# Reading a nanobody interface against a glyoxalase

The target was a glyoxalase from the Terrabacteria group, with this sequence: MHRPRIQHVSIPRPPGPASADQARAFFTGVLGLPEKPVPASIASLDLVWFDVGDGTELHLFSEEPRDDSSGRHLCLEVDELDAVRARLVEAGYAPWDTTPIHNRPRFFCRDPFGNTIEYTTILGSYV

The starting binder was a nanobody (VHH): DVQLQASGGGSVQAGGSLRLSCVASQNISSSAMWGWYRQVPGSQRERVALIQNKVAVYAGSVEGRFTISRDNAKNSIYLQMNNLKPEDSAVYYCRAEGRHSYWGQGTQVTVSS

The predicted pose of the binder on its target:
Amino acid sequence: MHRPRIQHVSIPRPPGPASADQARAFFTGVLGLPEKPVPASIASLDLVWFDVGDGTELHLFSEEPRDDSSGRHLCLEVDELDAVRARLVEAGYAPWDTTPIHNRPRFFCRDPFGNTIEYTTILGSYV
Amino acid sequence: DVQLQASGGGSVQAGGSLRLSCVASQNISSSAMWGWYRQVPGSQRERVALIQNKVAVYAGSVEGRFTISRDNAKNSIYLQMNNLKPEDSAVYYCRAEGRHSYWGQGTQVTVSS
């Protein structure tokens, strides 16, 4: 039996075209993720989809964000960690550092909607 | 303990403007998110605006009419509310969220027709 794989992660954005444009400006414009078409059968659900590589997707679904203090996040593996940090700062975001992990330099930053995202480059074994 | 103090609420006629202020009693991390929320009795609390550093997002119902801003030197955020409508009437709360979450006391906004 093959191990299950993550096919996508879904995170919220406020309803409406303004937040859809913000999602595109951030995920494509700052992070470089290509947009993917939403299937016709669910096109009316106010969705924006992005390609994160190797058949994995990131979905921005419509929901007014709830008041929820949480450590929940997704992590994006990137090739040029310092360049990604610099692009986020230039775009007006505020990355932060936390407890280091051996061979996995990393930082956190929120997207425009308040979702937490971790960014890392994998340099080798963490042990 | 961090205390948030919200102010600037009041009564105004439709089409008018108000500016809400929220000040923290201590420095809050530069990576913290600040927000304005509102609640009408009997309804869930709604996020109106959120800001991290210079990037802001708004609820669809207030987009284009409200502007959130942050002054880190004063440990403060503001909500400029223009072209107010009766449906904007609510108690408005400010929030600062970082490693800990802090809420201000509400300030009443009443918009009459």

Residues are numbered sequentially along each chain, not by an antibody scheme. All structures and effects on binding here were computational predictions, and none was measured.

The site was made mostly of target loops. The binder's CDR2 lay against target P14, Q22, G92, Y93 and the stretch from R110 to F113, while CDR1 reached R110 and G114. CDR3 and the framework met target P65 and D67, and the framework also touched A18 and F113. Each trial made one replacement in the parent, meaning the best design up to that point.

## Trial 1: N to G at position 53

The way I see it, N to G at position 53 was a predicted loss for binding. Binder N53, in CDR2, had only grazed target G92, Y93 and A94, and the variant could not be placed reliably on the target. Such light contacts hardly explained the loss. Glycine gives a backbone extra freedom, so it may have loosened the loop. The parent was kept.

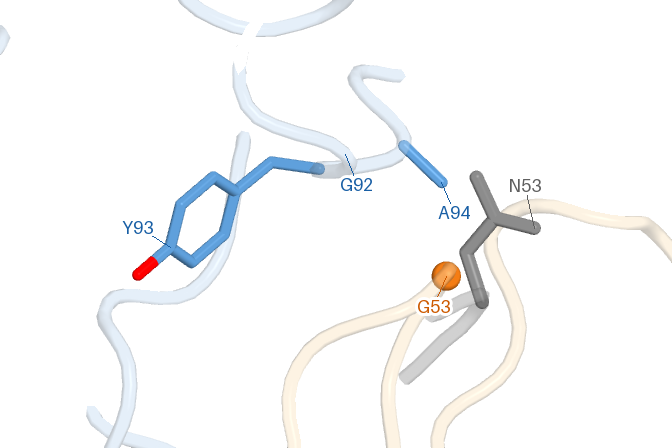
N to G at binder position 53 near target G92, Y93 and A94, with the old side chain gray, the new one orange and target residues blue. Only one of the repeated predictions is pictured each time, with dashes for its possible hydrogen bonds; the text counts only contacts that most of the models share.

## Trial 2: V to T at position 57

With V to T at position 57, the predicted bond with the target was much stronger than in the parent. Binder V57, in CDR2, had rested against target P14, P112 and F113. Threonine kept the packing on P14 and F113 and added hydrogen bonds to target Q22 and the backbone of P112. Binder L50 also came to lie against F113.

Threonine has nearly the shape of valine, with a hydroxyl in place of one methyl. It probably suited this spot because nonpolar surface and hydrogen-bond partners sat side by side. This variant became the parent.

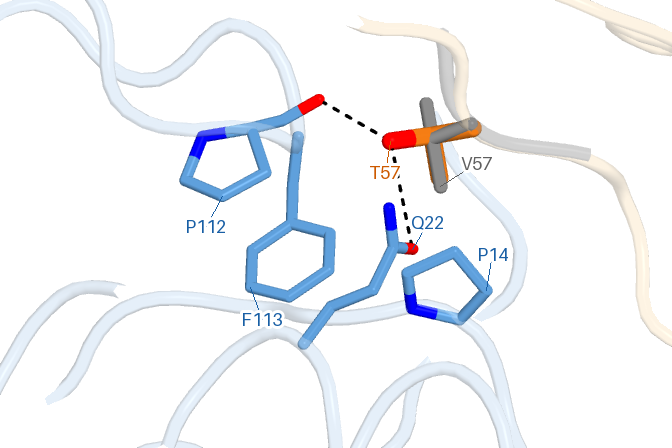
V to T at binder position 57, with target P14, Q22, P112 and F113.

## Trial 3: V to F at position 55

The predicted outcome of V to F at position 55 was a loss of binding to the target. Binder V55, in CDR2, had nestled against target G92, Y93 and P112. Phenylalanine still met G92 and Y93 but traded P112 for A91. The ring was probably too large for the place valine occupied, and the replacement was dropped.

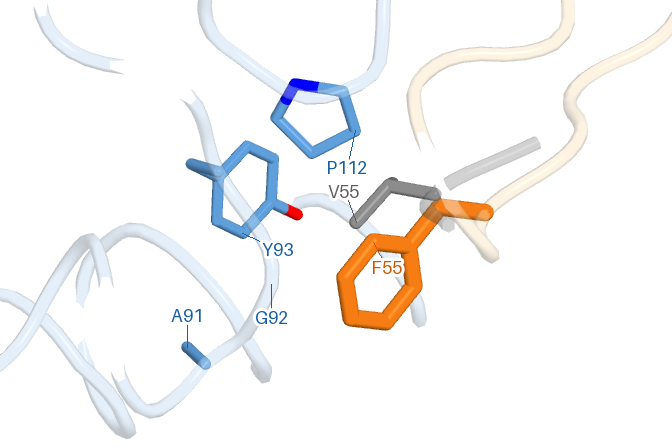
V to F at binder position 55, with target A91, G92, Y93 and P112.

## Trial 4: Q to Y at position 52

Put simply, Q to Y at position 52 was predicted to make the binder stick much less tightly. In the parent, this CDR2 glutamine had hydrogen-bonded to the backbone of target D111. The tyrosine variant gave no dependable model of the complex. A bulky, rigid ring presumably could not reach that backbone as a slender amide did, and Q52 stayed.

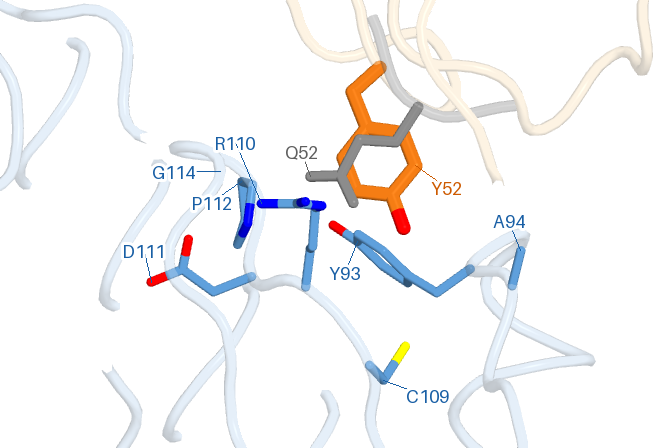
Q to Y at binder position 52, with target Y93, A94, R110, D111 and P112 among the residues drawn.

## Trial 5: M to Q at position 33

With M to Q at position 33, the binder was expected to grip the target far less tightly. Binder M33, in CDR1, had leaned on target R110 and G114, whereas the variant's placement was uncertain. Glutamine is about as long as methionine but offers less nonpolar surface, which may have weakened the packing. The parent was unchanged.

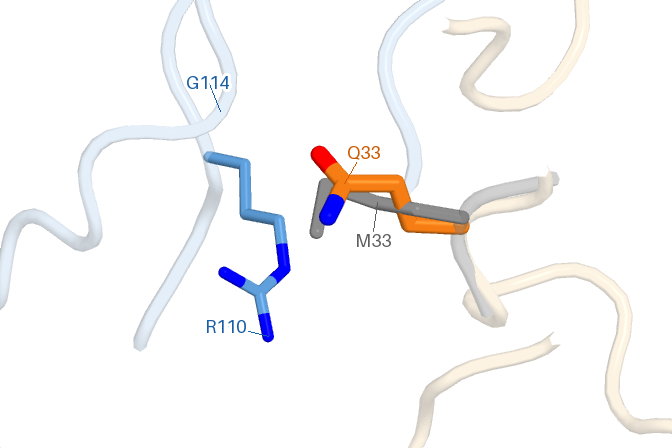
M to Q at binder position 33, with target R110 and G114.

## Trial 6: T to D at position 57

As I read it, T to D at position 57 was a large predicted loss for binding. Binder T57 had combined packing on target P14 and F113 with hydrogen bonds to Q22 and the P112 backbone. No credible arrangement emerged with aspartate. It lacks threonine's methyl, normally cannot donate a side-chain hydrogen bond, and has a charge that is costly to bury. Any of these could have mattered, and T57 was retained.

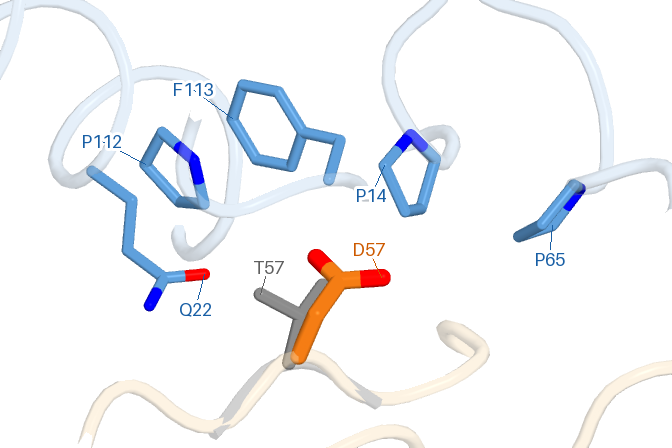
T to D at binder position 57, laid onto the parent's pose, with target P14, Q22, P65, P112 and F113.

## Trial 7: M to Y at position 33

In the variant with M to Y at position 33, the computed bond with the target was stronger than in the parent. Where methionine had met target R110 and G114, tyrosine packed against A94, W96 and R110 and hydrogen-bonded to the backbones of A94 and R110. A broad ring with a polar tip seemed to supply both packing and hydrogen bonding, a combination glutamine apparently could not manage.

Binder Q52, K54 and S61 also gained hydrogen bonds to the backbones of target A94, G92 and E64, respectively. Binder L50 lost its packing on target F113, and binder N53 its hydrogen bond to G92. This variant became the parent.

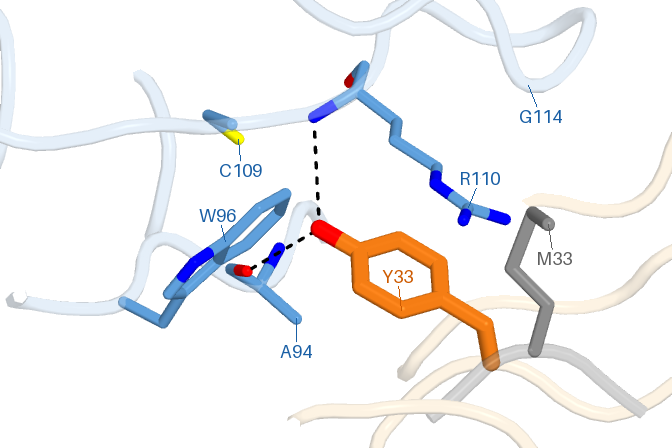
M to Y at binder position 33, with target A94, W96, C109, R110 and G114.

## Trial 8: V to F at position 55

The outcome of V to F at position 55, now in the Y33 parent, was a large predicted loss of binding. Valine's contacts with target G92, Y93 and P112 gave way to packing on A91 alone. Binder Y33 and Q52 both lost their hydrogen bonds to the target A94 backbone, and Y33 came away from W96.

The penalty exceeded that in trial 3, perhaps because the ring now also disturbed the contacts that had arrived with Y33. V55 was kept.

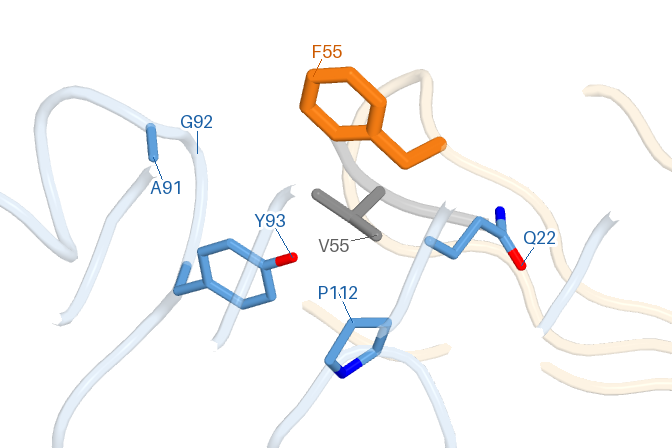
V to F at binder position 55, with target Q22, A91, G92, Y93 and P112.

## Trial 9: Q to N at position 52

In short, Q to N at position 52 made the modelled binder stick less tightly. Glutamine had lain against target Y93 and hydrogen-bonded to the backbones of A94 and D111. Asparagine, one carbon shorter, bonded to the G92 backbone instead.

Binder K54 shifted from its backbone bond with target G92 toward E90 and A91, and binder T57 regained a hydrogen bond to P112. Binder Y33 lost its bond to target A94 and its packing on W96. An amide alone was apparently not enough without glutamine's reach, and the parent stood.

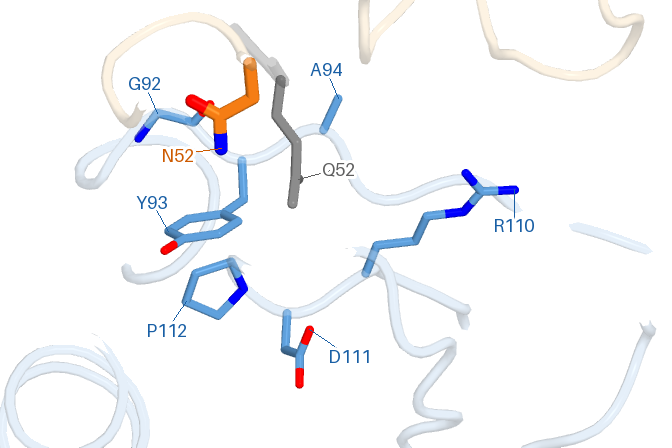
Q to N at binder position 52, with target G92, Y93, A94, R110, D111 and P112.

## Trial 10: L to Q at position 50

The form with L to Q at position 50 was predicted to grip the target much less tightly. Binder L50, in CDR2, had only brushed target P112, F113 and G114, and glutamine brushed these and R110. The larger changes lay elsewhere, as binder Y33, Q52 and S61 lost hydrogen bonds to target R110, A94 and E64, respectively. Leucine may have supported its neighbours in a way that a polar side chain could not. It was retained.

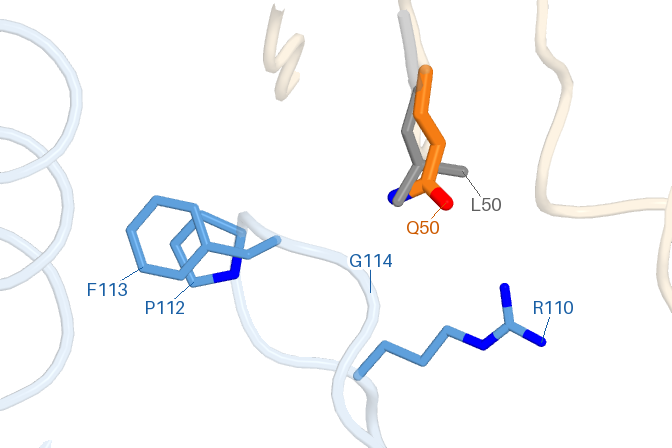
L to Q at binder position 50, with target R110, P112, F113 and G114.

## Trial 11: V to M at position 55

To my eye, V to M at position 55 was a large computed loss for binding. Of valine's target partners G92, Y93 and P112, methionine kept only Y93, and binder Y33 lost its hydrogen bond to target A94. Both methionine and phenylalanine are hydrophobic, so their results suggested that valine's compact shape was what suited this position. The replacement was set aside.

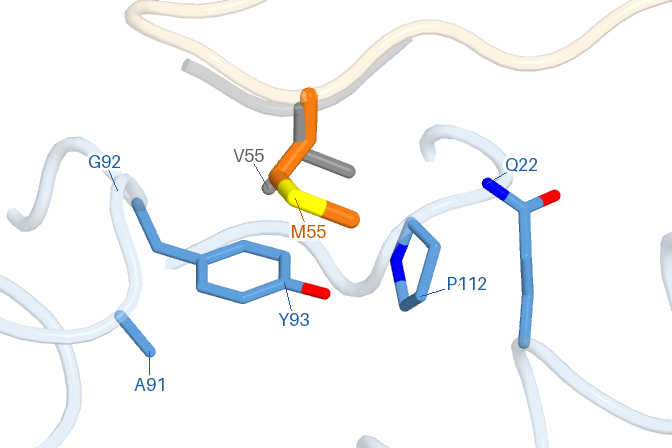
V to M at binder position 55, with target Q22, A91, G92, Y93 and P112.

## Trial 12: K to F at position 54

With K to F at position 54, the modelled bond with the target was far weaker than in the parent. Binder K54, in CDR2, had packed on target G92 and shared a backbone-to-backbone hydrogen bond with it. Phenylalanine lay against A91 and G92 but lacked that bond. Binder Y33 lost its bond to target A94 and its contact with W96, while binder V55 left P112.

A side-chain replacement can break a backbone bond by moving the loop, which probably happened here. K54 stayed.

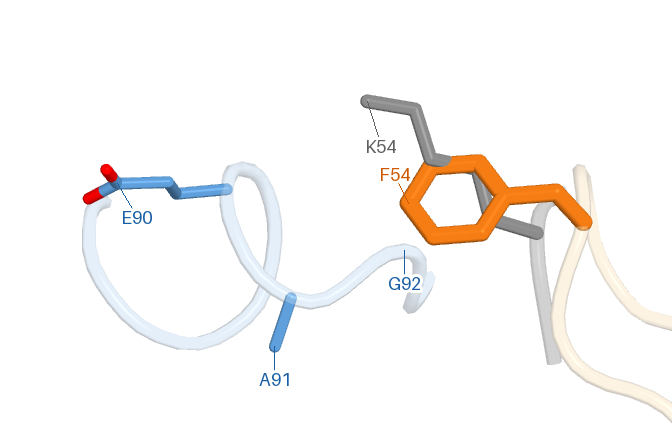
K to F at binder position 54, with target E90, A91 and G92.

## Trial 13: Y to N at position 58

The expected outcome of Y to N at position 58 was a gain in binding to the target. Both versions of this CDR2 residue made only glancing contact with target P14, so direct contacts did not explain the result. Next door, binder T57 exchanged packing on target P112 for a hydrogen bond to its backbone and settled against P14. The smaller neighbour may have let T57 sit better. This variant became the parent.

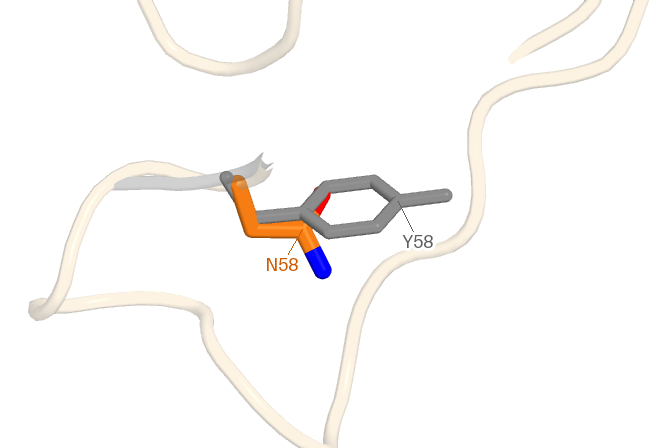
Y to N at binder position 58, with no target residue close enough to be drawn.

## Trial 14: N to S at position 53

Put simply, N to S at position 53 left the binder predicted to stick about as before. In this parent, binder N53 packed on target G92, shared a backbone hydrogen bond with it, and also bonded to the Y93 backbone. Serine kept both G92 contacts and lost the Y93 bond, which therefore seemed dispensable. Unlike glycine in trial 1, serine may have restrained the loop well enough. With no clear gain, N53 was kept.

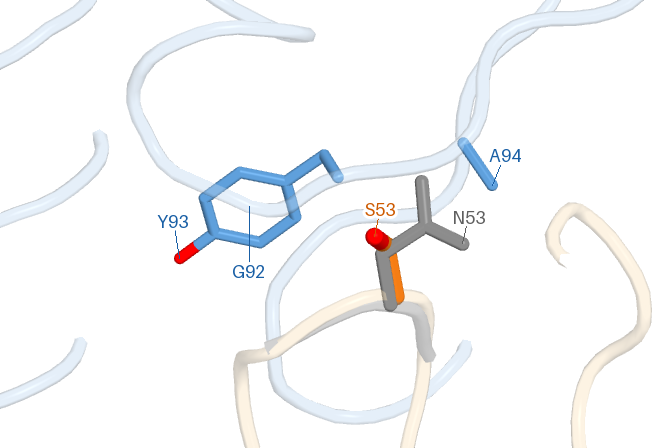
N to S at binder position 53, with target G92, Y93 and A94.

## Trial 15: R to Y at position 95

With R to Y at position 95, the binder was computed to grip the target far less tightly. Binder R95, in CDR3, had formed a salt bridge with target D67. Neutral tyrosine could not make that charge pair, a likely reason why the variant had no trustworthy placement. The parent remained.

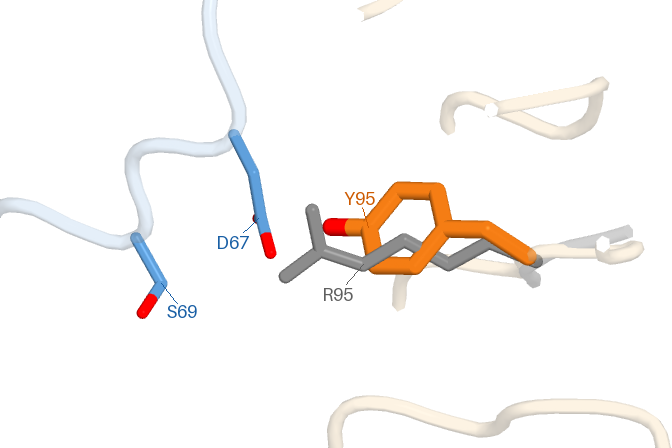
R to Y at binder position 95, laid onto the parent's pose, with target D67 and S69.

## Trial 16: R to M at position 95

The way I see it, R to M at position 95 was a large predicted loss for binding. Methionine is long and flexible like arginine but has no charge to pair with target D67, and the complex could not be modelled with confidence. Two differently shaped neutral residues had given the same result, which pointed to the salt bridge as the important feature. R95 was retained.

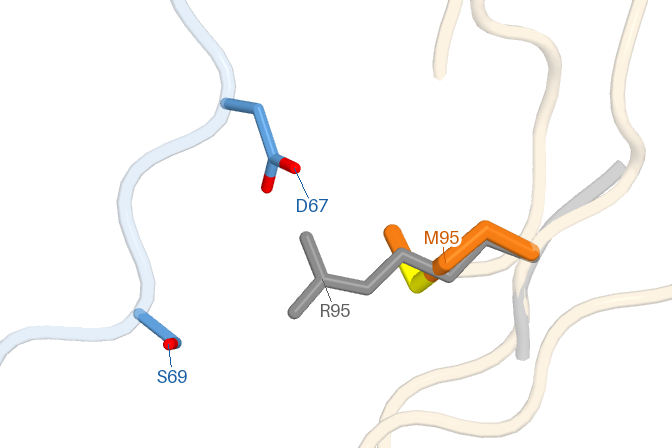
R to M at binder position 95, laid onto the parent's pose, with target D67 and S69.

## The final design

The best design overall came from trial 13: DVQLQASGGGSVQAGGSLRLSCVASQNISSSAYWGWYRQVPGSQRERVALIQNKVATNAGSVEGRFTISRDNAKNSIYLQMNNLKPEDSAVYYCRAEGRHSYWGQGTQVTVSS

It carried V to T at position 57, M to Y at position 33 and Y to N at position 58. Its interface was modelled with confidence, and its predicted binding was far better than that of the starting nanobody.

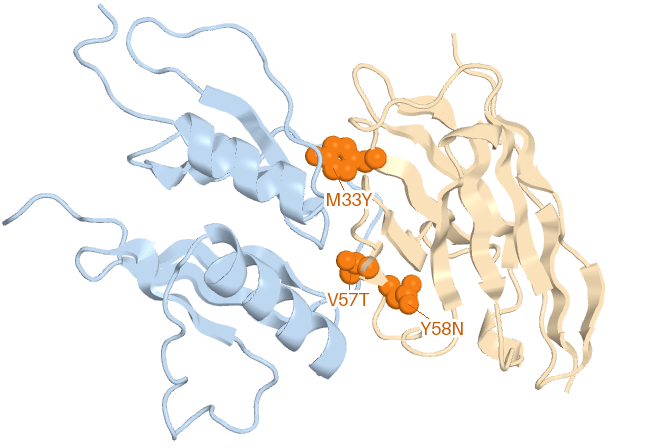
The whole final complex, with the target pale blue, the binder pale orange and the side chains that differ from the start as orange spheres.

## What this target wants from a binder

The predictions favored a close-fitting CDR2 that hydrogen-bonded to the target's exposed backbone. Binder position 57 did best with threonine, small enough to pack on target P14 and F113 while bonding to Q22 and P112. Position 55 favored compact valine against target G92, Y93 and P112, and position 52 favored glutamine's reach to D111. Binder positions 53 and 54 held target G92 through their backbones, with asparagine or serine at 53 and lysine at 54. Leucine at 50 and asparagine at 58 seemed to help indirectly.

Outside CDR2, the predictions favored tyrosine at binder position 33, bridging target A94, W96 and R110, and positively charged arginine at 95, opposite target D67. The final model also had a salt bridge from binder E97 to target R110, and framework contacts including R47 with target P65 and F113, but these positions were never varied.

The predictions argued against bulkier side chains at binder positions 52, 54 and 55, a shorter amide at 52, glycine at 53, glutamine at 33 or 50, a negative charge at 57, and removing the positive charge at 95.